The target is 50S ribosomal protein L17 from Gammaproteobacteria.

Target sequence: MRHRSGKKHYNRTSSHRKAMFMNLSQALIENHTIKTTLTKAKGLRTYVEPLITLCKQDNDARRKLVFSRIRCKKTSKKLFEVVAPALKDRPGGYLRVIKRGFRPGDKAPAAQIEFVKENVSDSEELESLTEETA

Starting minibinder: GGGEEESEEDAKLLAKLLKNIPKFTRLILAVIFGDEEDEEEDEEALEEAAEELEAMYADFREILAQMSPENQFKFMLEHDRTFDRVIEALDQ

In silico complex, binder last:
Amino acid sequence: MRHRSGKKHYNRTSSHRKAMFMNLSQALIENHTIKTTLTKAKGLRTYVEPLITLCKQDNDARRKLVFSRIRCKKTSKKLFEVVAPALKDRPGGYLRVIKRGFRPGDKAPAAQIEFVKENVSDSEELESLTEETA
Amino acid sequence: GGGEEESEEDAKLLAKLLKNIPKFTRLILAVIFGDEEDEEEDEEALEEAAEELEAMYADFREILAQMSPENQFKFMLEHDRTFDRVIEALDQ
Repeated sequence: MRHRSGKKHYNRTSSHRKAMFMNLSQALIENHTIKTTLTKAKGLRTYVEPLITLCKQDNDARRKLVFSRIRCKKTSKKLFEVVAPALKDRPGGYLRVIKRGFRPGDKAPAAQIEFVKENVSDSEELESLTEETA
Repeated sequence: GGGEEESEEDAKLLAKLLKNIPKFTRLILAVIFGDEEDEEEDEEALEEAAEELEAMYADFREILAQMSPENQFKFMLEHDRTFDRVIEALDQ
């Protein structure tokens, strides 16, 4: 054996890698829970949670930065207008990773990543609409 | 009453985070893309990287929670720049 081609994950695809983060992040934010591998869930959590912290202040510079990472207006808007307000009282830890066994095909450890289930405050804000008639 | 002890303590916290951004970024890339491209070396190394990433992020999360919104933004801006740089370096 002369030398092994260690090339199998050298080249590329900075655009592809960015697109993958964008797609995973969009799916998580739009669906609130997604199923993926355990390692991806852990990585995605560390990628998305700082974005949520960023969205707790809403201004043009922050919207531009979030959009550059997410590349979807709907998802970015949801982060600023729904997700961040619902998590305002949390300094961090917005997402949990739940182990879900192993995937049948590739036998990778499976997981679900989802938002923590503490959105009781959102319900209170929705109810305030009714008091406007008084 | 206001509290304004943000500026200099936050700058120190920010510098601590910025120092670790390259490693943080490489770990994120390893755990997200290592799973897709490699075949064998993978599971134990990926699990170790994911544990290291989570430990590092736990520290980052604590520090970010203490920072002003302005310095949180600076961290995210530098992280975004470093993310692009590291990804491009891996490509070429």

All structures and outcomes here are computed, so every statement about binding is a prediction rather than a measurement.

What happens when the binder's valine 31 changes to alanine, isoleucine 32 to methionine and glutamate 51 to aspartate?

Result: Predicted affinity rises, and this mutant becomes the incumbent. In helix 1, Ala31 trades packing against target Thr39 for a backbone hydrogen bond, while the longer Met32 keeps target Phe21 and Gly43 and also reaches Lys40. In helix 2, Asp51 adds a salt bridge to target Lys42. Any of the three could contribute.

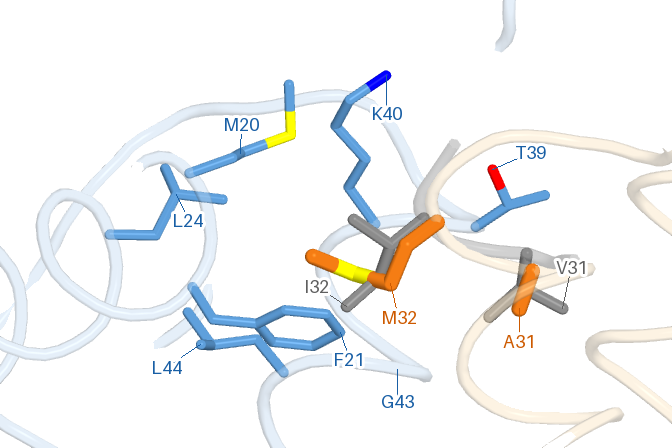
Isoleucine 32 to methionine and valine 31 to alanine near target Phe21, Thr39 and Lys40, with old side chains gray, new ones orange and target residues blue. Dashes in these pictures mark polar contacts in a single prediction; a bond that most other predictions lack is treated as absent in the text.

How does the incumbent respond to glutamate 54 to asparagine, methionine 76 to leucine and glutamate 88 to tyrosine?

Result: Predicted affinity falls sharply, and the binder cannot be placed reliably. The incumbent's Glu54 pairs with target Lys42 and Arg45, and its Glu88 with Lys18; neutral replacements cannot form salt bridges. Met76, in helix 3, covers target Pro50, Leu51 and Leu54. The mutations' separate effects are unknown.

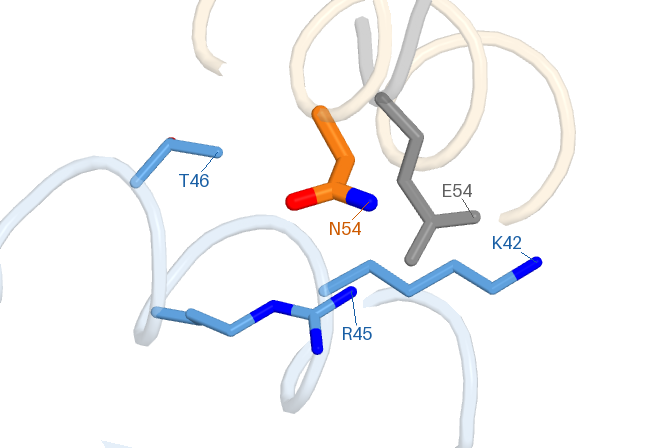
Glutamate 54 to asparagine, overlaid on the earlier pose beside target Lys42 and Arg45.

What about glutamate 36 to threonine, glutamate 54 to serine and arginine 61 to valine?

Result: The modelled interface deteriorates badly, and the binder sits differently. Ser54 and Val61 give up salt bridges to target Lys42, Arg45 and Glu49, which may help orient helix 2. Val61 lands against target Arg62, and the loop residue Thr36 finds no lasting partner.

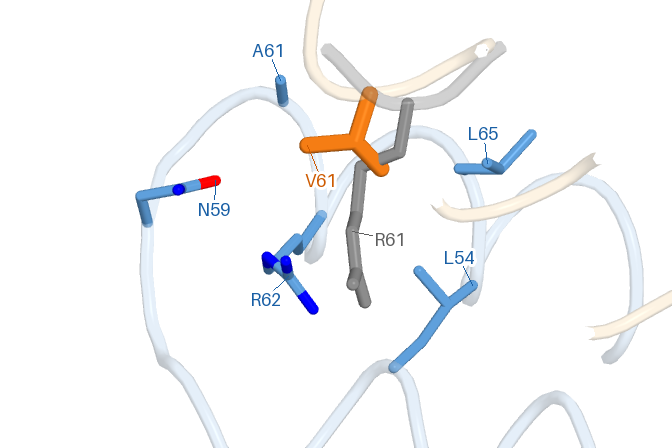
Arginine 61 to valine near target Ala61 and Arg62, with the old binder overlaid on the new pose.

What follows from glutamate 36 to threonine, tyrosine 57 to threonine and histidine 79 to tyrosine?

Result: The combination is expected to hurt greatly. Tyr57, in helix 2, lies against target Thr46, Glu49 and Pro50 and hydrogen-bonds to Glu49. The short Thr57 offers only a hydrogen bond to Thr46, and Tyr79 merely grazes the target. Losing the ring at 57 is a plausible cause, though not isolated here.

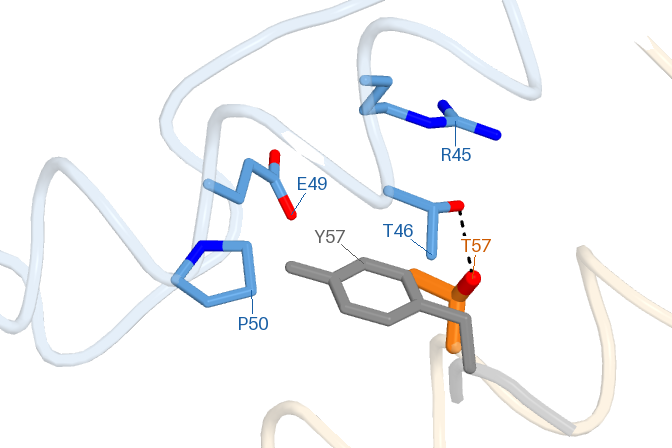
Tyrosine 57 to threonine beside target Thr46, Glu49 and Pro50.

How does a mutant with phenylalanine 33 to tryptophan, glutamine 72 to serine and phenylalanine 73 to aspartate fare?

Result: Predicted affinity is far lower, with no dependable pose. The incumbent's Phe33 rests on target Arg17, Met20 and Phe21, and its Phe73 on Leu54, Ala61, Arg62 and Leu65. Tryptophan may crowd the first patch, while aspartate probably suits the largely nonpolar second one poorly.

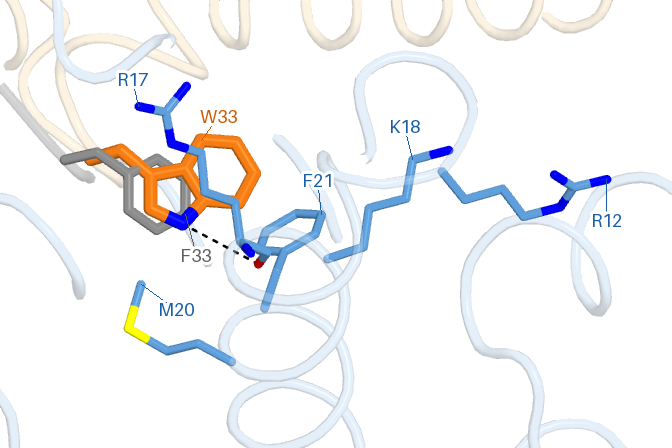
Phenylalanine 33 to tryptophan near target Arg17, Met20 and Phe21.

What does arginine 61 to methionine do alone?

Result: It is predicted to be harmful. Arg61 forms a salt bridge with target Glu49 and reaches the loop at Gly92 and Gly93; Met61 only brushes Glu49 and Pro50. New salt bridges from binder Glu36 and Glu37 apparently do not compensate.

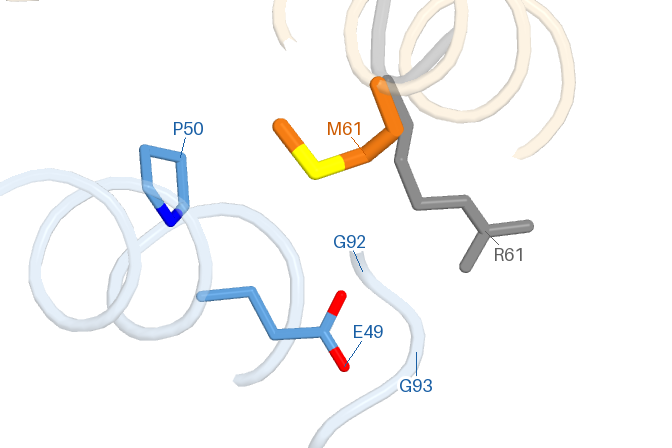
Arginine 61 to methionine near target Glu49, Pro50, Gly92 and Gly93.

What is the effect of phenylalanine 33 to tyrosine, glutamate 40 to aspartate and tyrosine 57 to lysine?

Result: Predicted affinity falls steeply, leaving the binding position uncertain. Binder Glu40 has no stable target contact to lose, so suspicion falls on the rings: Tyr33 brings a hydroxyl to a partly nonpolar patch, and Lys57 lacks a flat packing face.

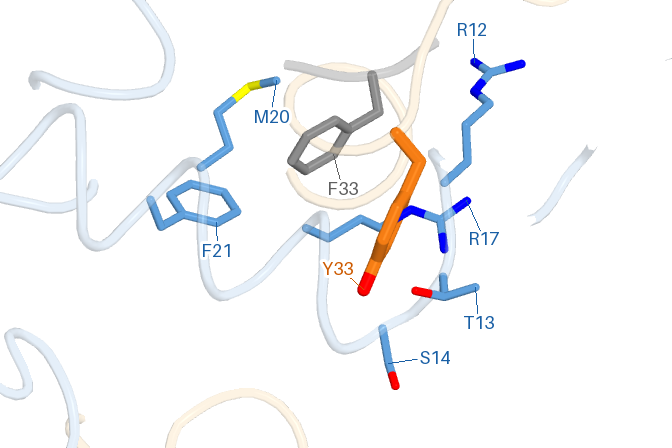
Phenylalanine 33 to tyrosine, overlaid on the earlier pose near target Arg17, Met20 and Phe21.

How does aspartate 80 to methionine compare with the incumbent?

Result: It is predicted to be harmless but no improvement, and is not kept. Met80, in helix 3, still touches target Leu65 and Arg69 without the salt bridge to Arg69, suggesting that this charge is dispensable. Elsewhere, binder Asp35 gains a salt bridge and Arg61 loses one.

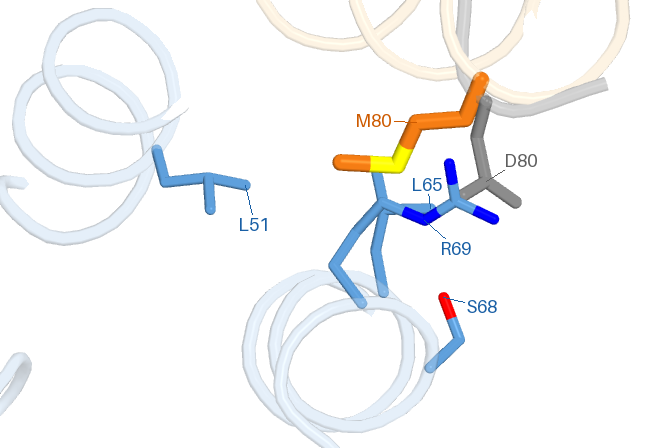
Aspartate 80 to methionine beside target Leu65 and Arg69.

What if the only mutation is tyrosine 57 to aspartate?

Result: Predicted affinity is much lower. Asp57 still touches target Thr46, but loses Pro50 and the hydrogen bond to Glu49, and puts a negative charge near that glutamate. Lost packing and repulsion probably both matter.

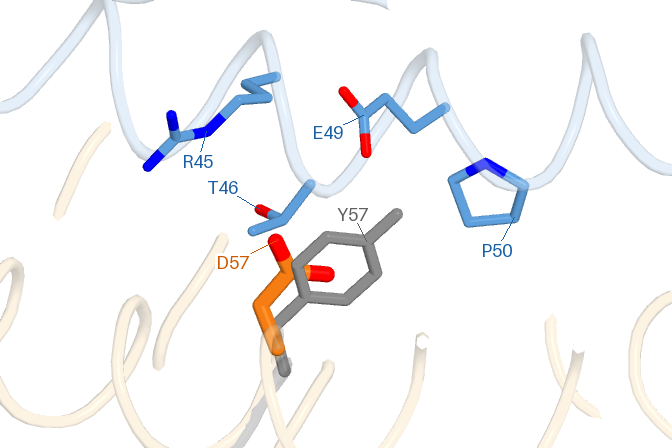
Tyrosine 57 to aspartate near target Thr46, Glu49 and Pro50.

What comes of alanine 31 to leucine, glutamate 37 to tyrosine and phenylalanine 83 to glutamine?

Result: The modelled interface deteriorates. Leu31 replaces the backbone hydrogen bond to target Thr39 with packing. Gln83, in helix 3, keeps target Tyr47 but loses Phe21. New hydrogen bonds, from Tyr37 to target Arg17 and Gln83 to Arg69, seem insufficient in exchange.

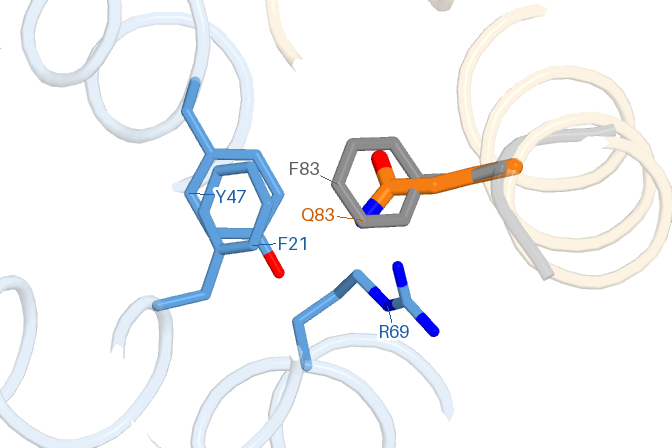
Phenylalanine 83 to glutamine among target Phe21, Tyr47 and Arg69.

What does tyrosine 57 to tryptophan do?

Result: It is expected to hurt severely. Trp57 still contacts target Thr46 and Pro50 and hydrogen-bonds to Glu49, but the binder shifts: Phe73 leaves target Leu54 and Met76 leaves Leu51. The bigger ring may disturb the fit of neighbouring helix 3.

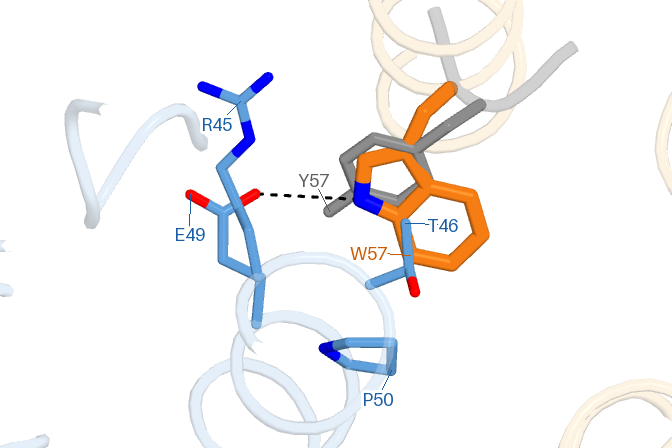
Tyrosine 57 to tryptophan beside target Thr46, Glu49 and Pro50.

How do glutamate 39 to glycine, proline 69 to serine and phenylalanine 83 to glutamine work together?

Result: Predicted affinity falls. Ser69, in helix 3, adds hydrogen bonds to target Gln57 and Arg62, and Gly39 sacrifices only a faint contact. However, Gln83 again loses target Phe21, and binder Asp84 loses its salt bridge to Lys18. Both Gln83 mutants hint that a ring is preferable there, without isolating it.

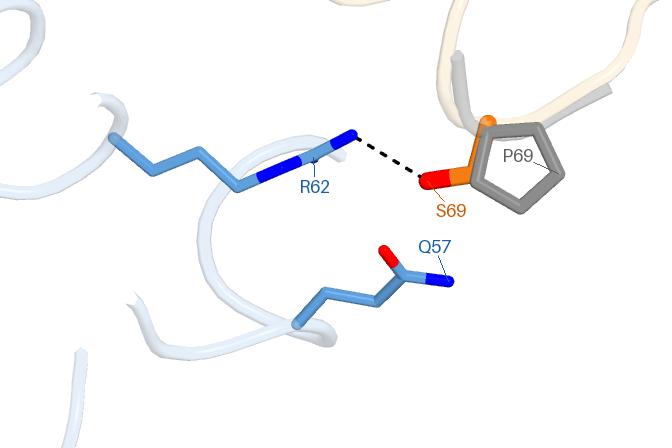
Proline 69 to serine near target Gln57 and Arg62.

What happens with isoleucine 28 to leucine, aspartate 80 to methionine and leucine 90 to methionine?

Result: Predicted affinity is higher, and all three mutations enter the incumbent. Leu28, in helix 1, keeps target Phe21 and adds Gly43, perhaps because its branching fits better. Met80 lies against target Arg69, Met90 maintains contact with Arg17, and binder Asp35 pairs with target Lys40. Met80 alone makes little difference, so the gain probably involves the other mutations.

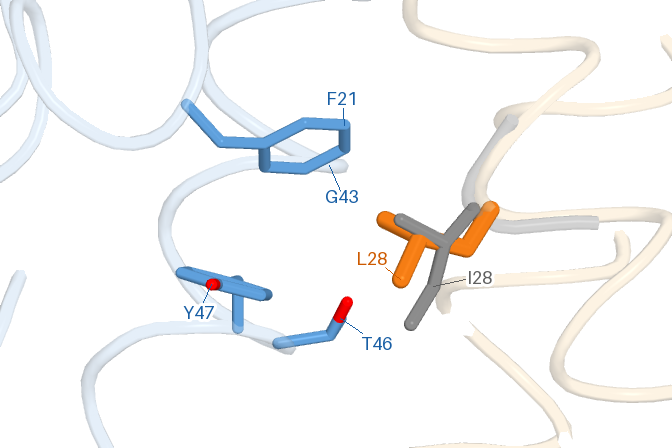
Isoleucine 28 to leucine near target Phe21 and Gly43.

How does this incumbent take leucine 28 to alanine, aspartate 35 to asparagine and leucine 53 to isoleucine?

Result: The set is predicted to be very harmful. Ala28 falls short of target Phe21, neutral Asn35 loses the salt bridge to Lys40, and Ile53 scarcely reaches Thr46. Each gives something up, so the cost may be shared.

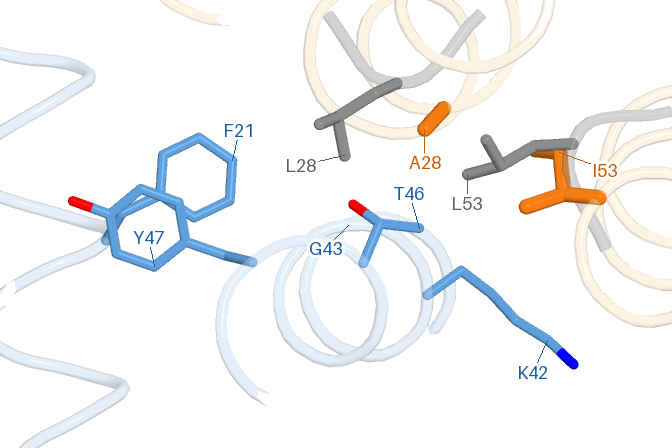
Leucine 28 to alanine and leucine 53 to isoleucine near target Phe21, Gly43 and Thr46.

What about alanine 31 to methionine, leucine 46 to valine and tyrosine 57 to aspartate?

Result: Predicted affinity falls a long way. Met31 loses the backbone hydrogen bond to target Thr39, and the shorter Val46 only skims that residue. Asp57 again sits near the like charge of target Glu49 and, given its effect alone, could account for much of the drop.

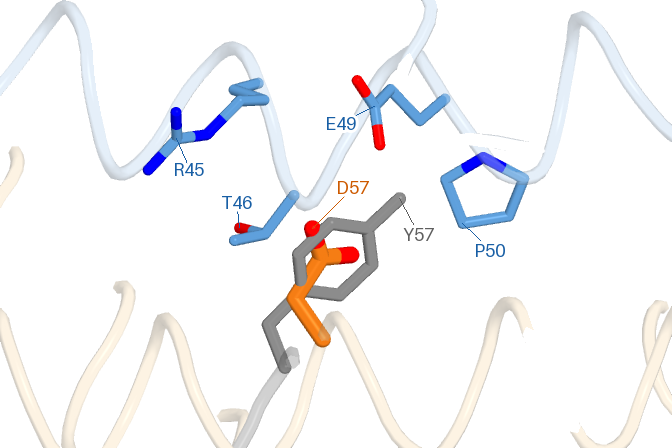
Tyrosine 57 to aspartate near target Arg45, Thr46, Glu49 and Pro50.

What is the effect of leucine 64 to phenylalanine?

Result: The modelled interface improves, and this mutant becomes the incumbent. Leu64, in helix 2, makes no lasting target contact, whereas Phe64 reaches target Pro50 and Thr53. Binder Phe60 also meets Pro50 as Tyr57 lets go of it. The added ring probably helps by covering more of this surface.

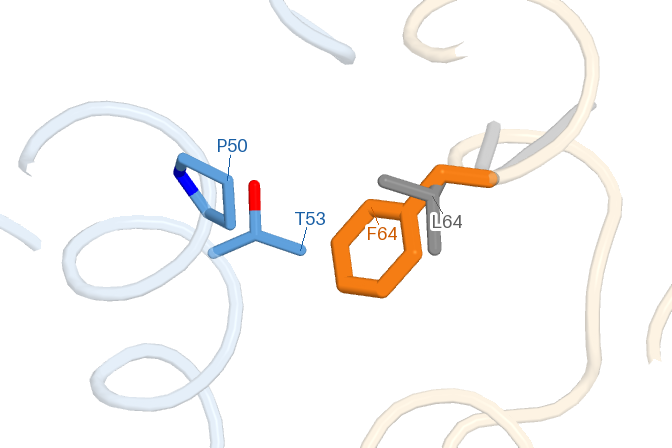
Leucine 64 to phenylalanine beside target Pro50 and Thr53.

That mutant is the best overall, with a confidently modelled interface and far higher predicted affinity than the start. It carries Leu28, Ala31, Met32, Asp51, Phe64, Met80 and Met90.

Final sequence: GGGEEESEEDAKLLAKLLKNIPKFTRLLLAAMFGDEEDEEEDEEALEEAADELEAMYADFREIFAQMSPENQFKFMLEHMRTFDRVIEAMDQ

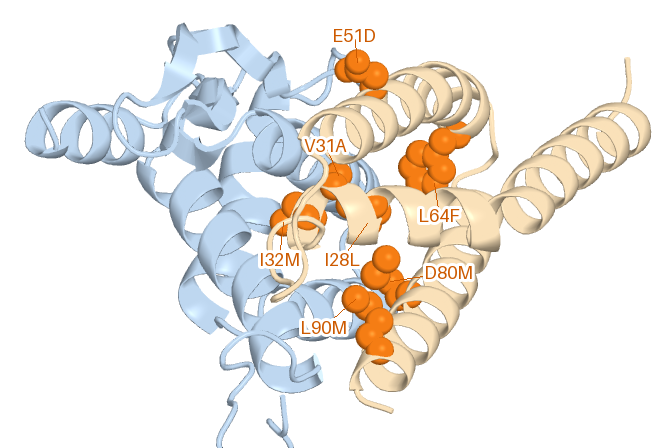
The final complex, with the target pale blue, the binder pale orange and side chains that differ from the start as orange spheres.

The predictions favor nonpolar cover for two target patches: binder Leu28, Met32, Phe33 and Phe83 around target Phe21, and binder Phe60, Phe64, Phe73 and Met76 across target Pro50 to Leu65. They also favor a small binder residue at 31 beside target Thr39, and acids at 35, 51, 54 and 88 facing target lysines and arginines, though this evidence comes from combined mutations. Binder position 80 accepts aspartate or methionine.

Single mutations most clearly support binder Tyr57 and Arg61 facing target Glu49, and Phe64 over Pro50 and Thr53. The changes to avoid, on these predictions, are an acid or a larger ring at 57, methionine at 61, and probably any swap of aromatic packing for a small polar side chain.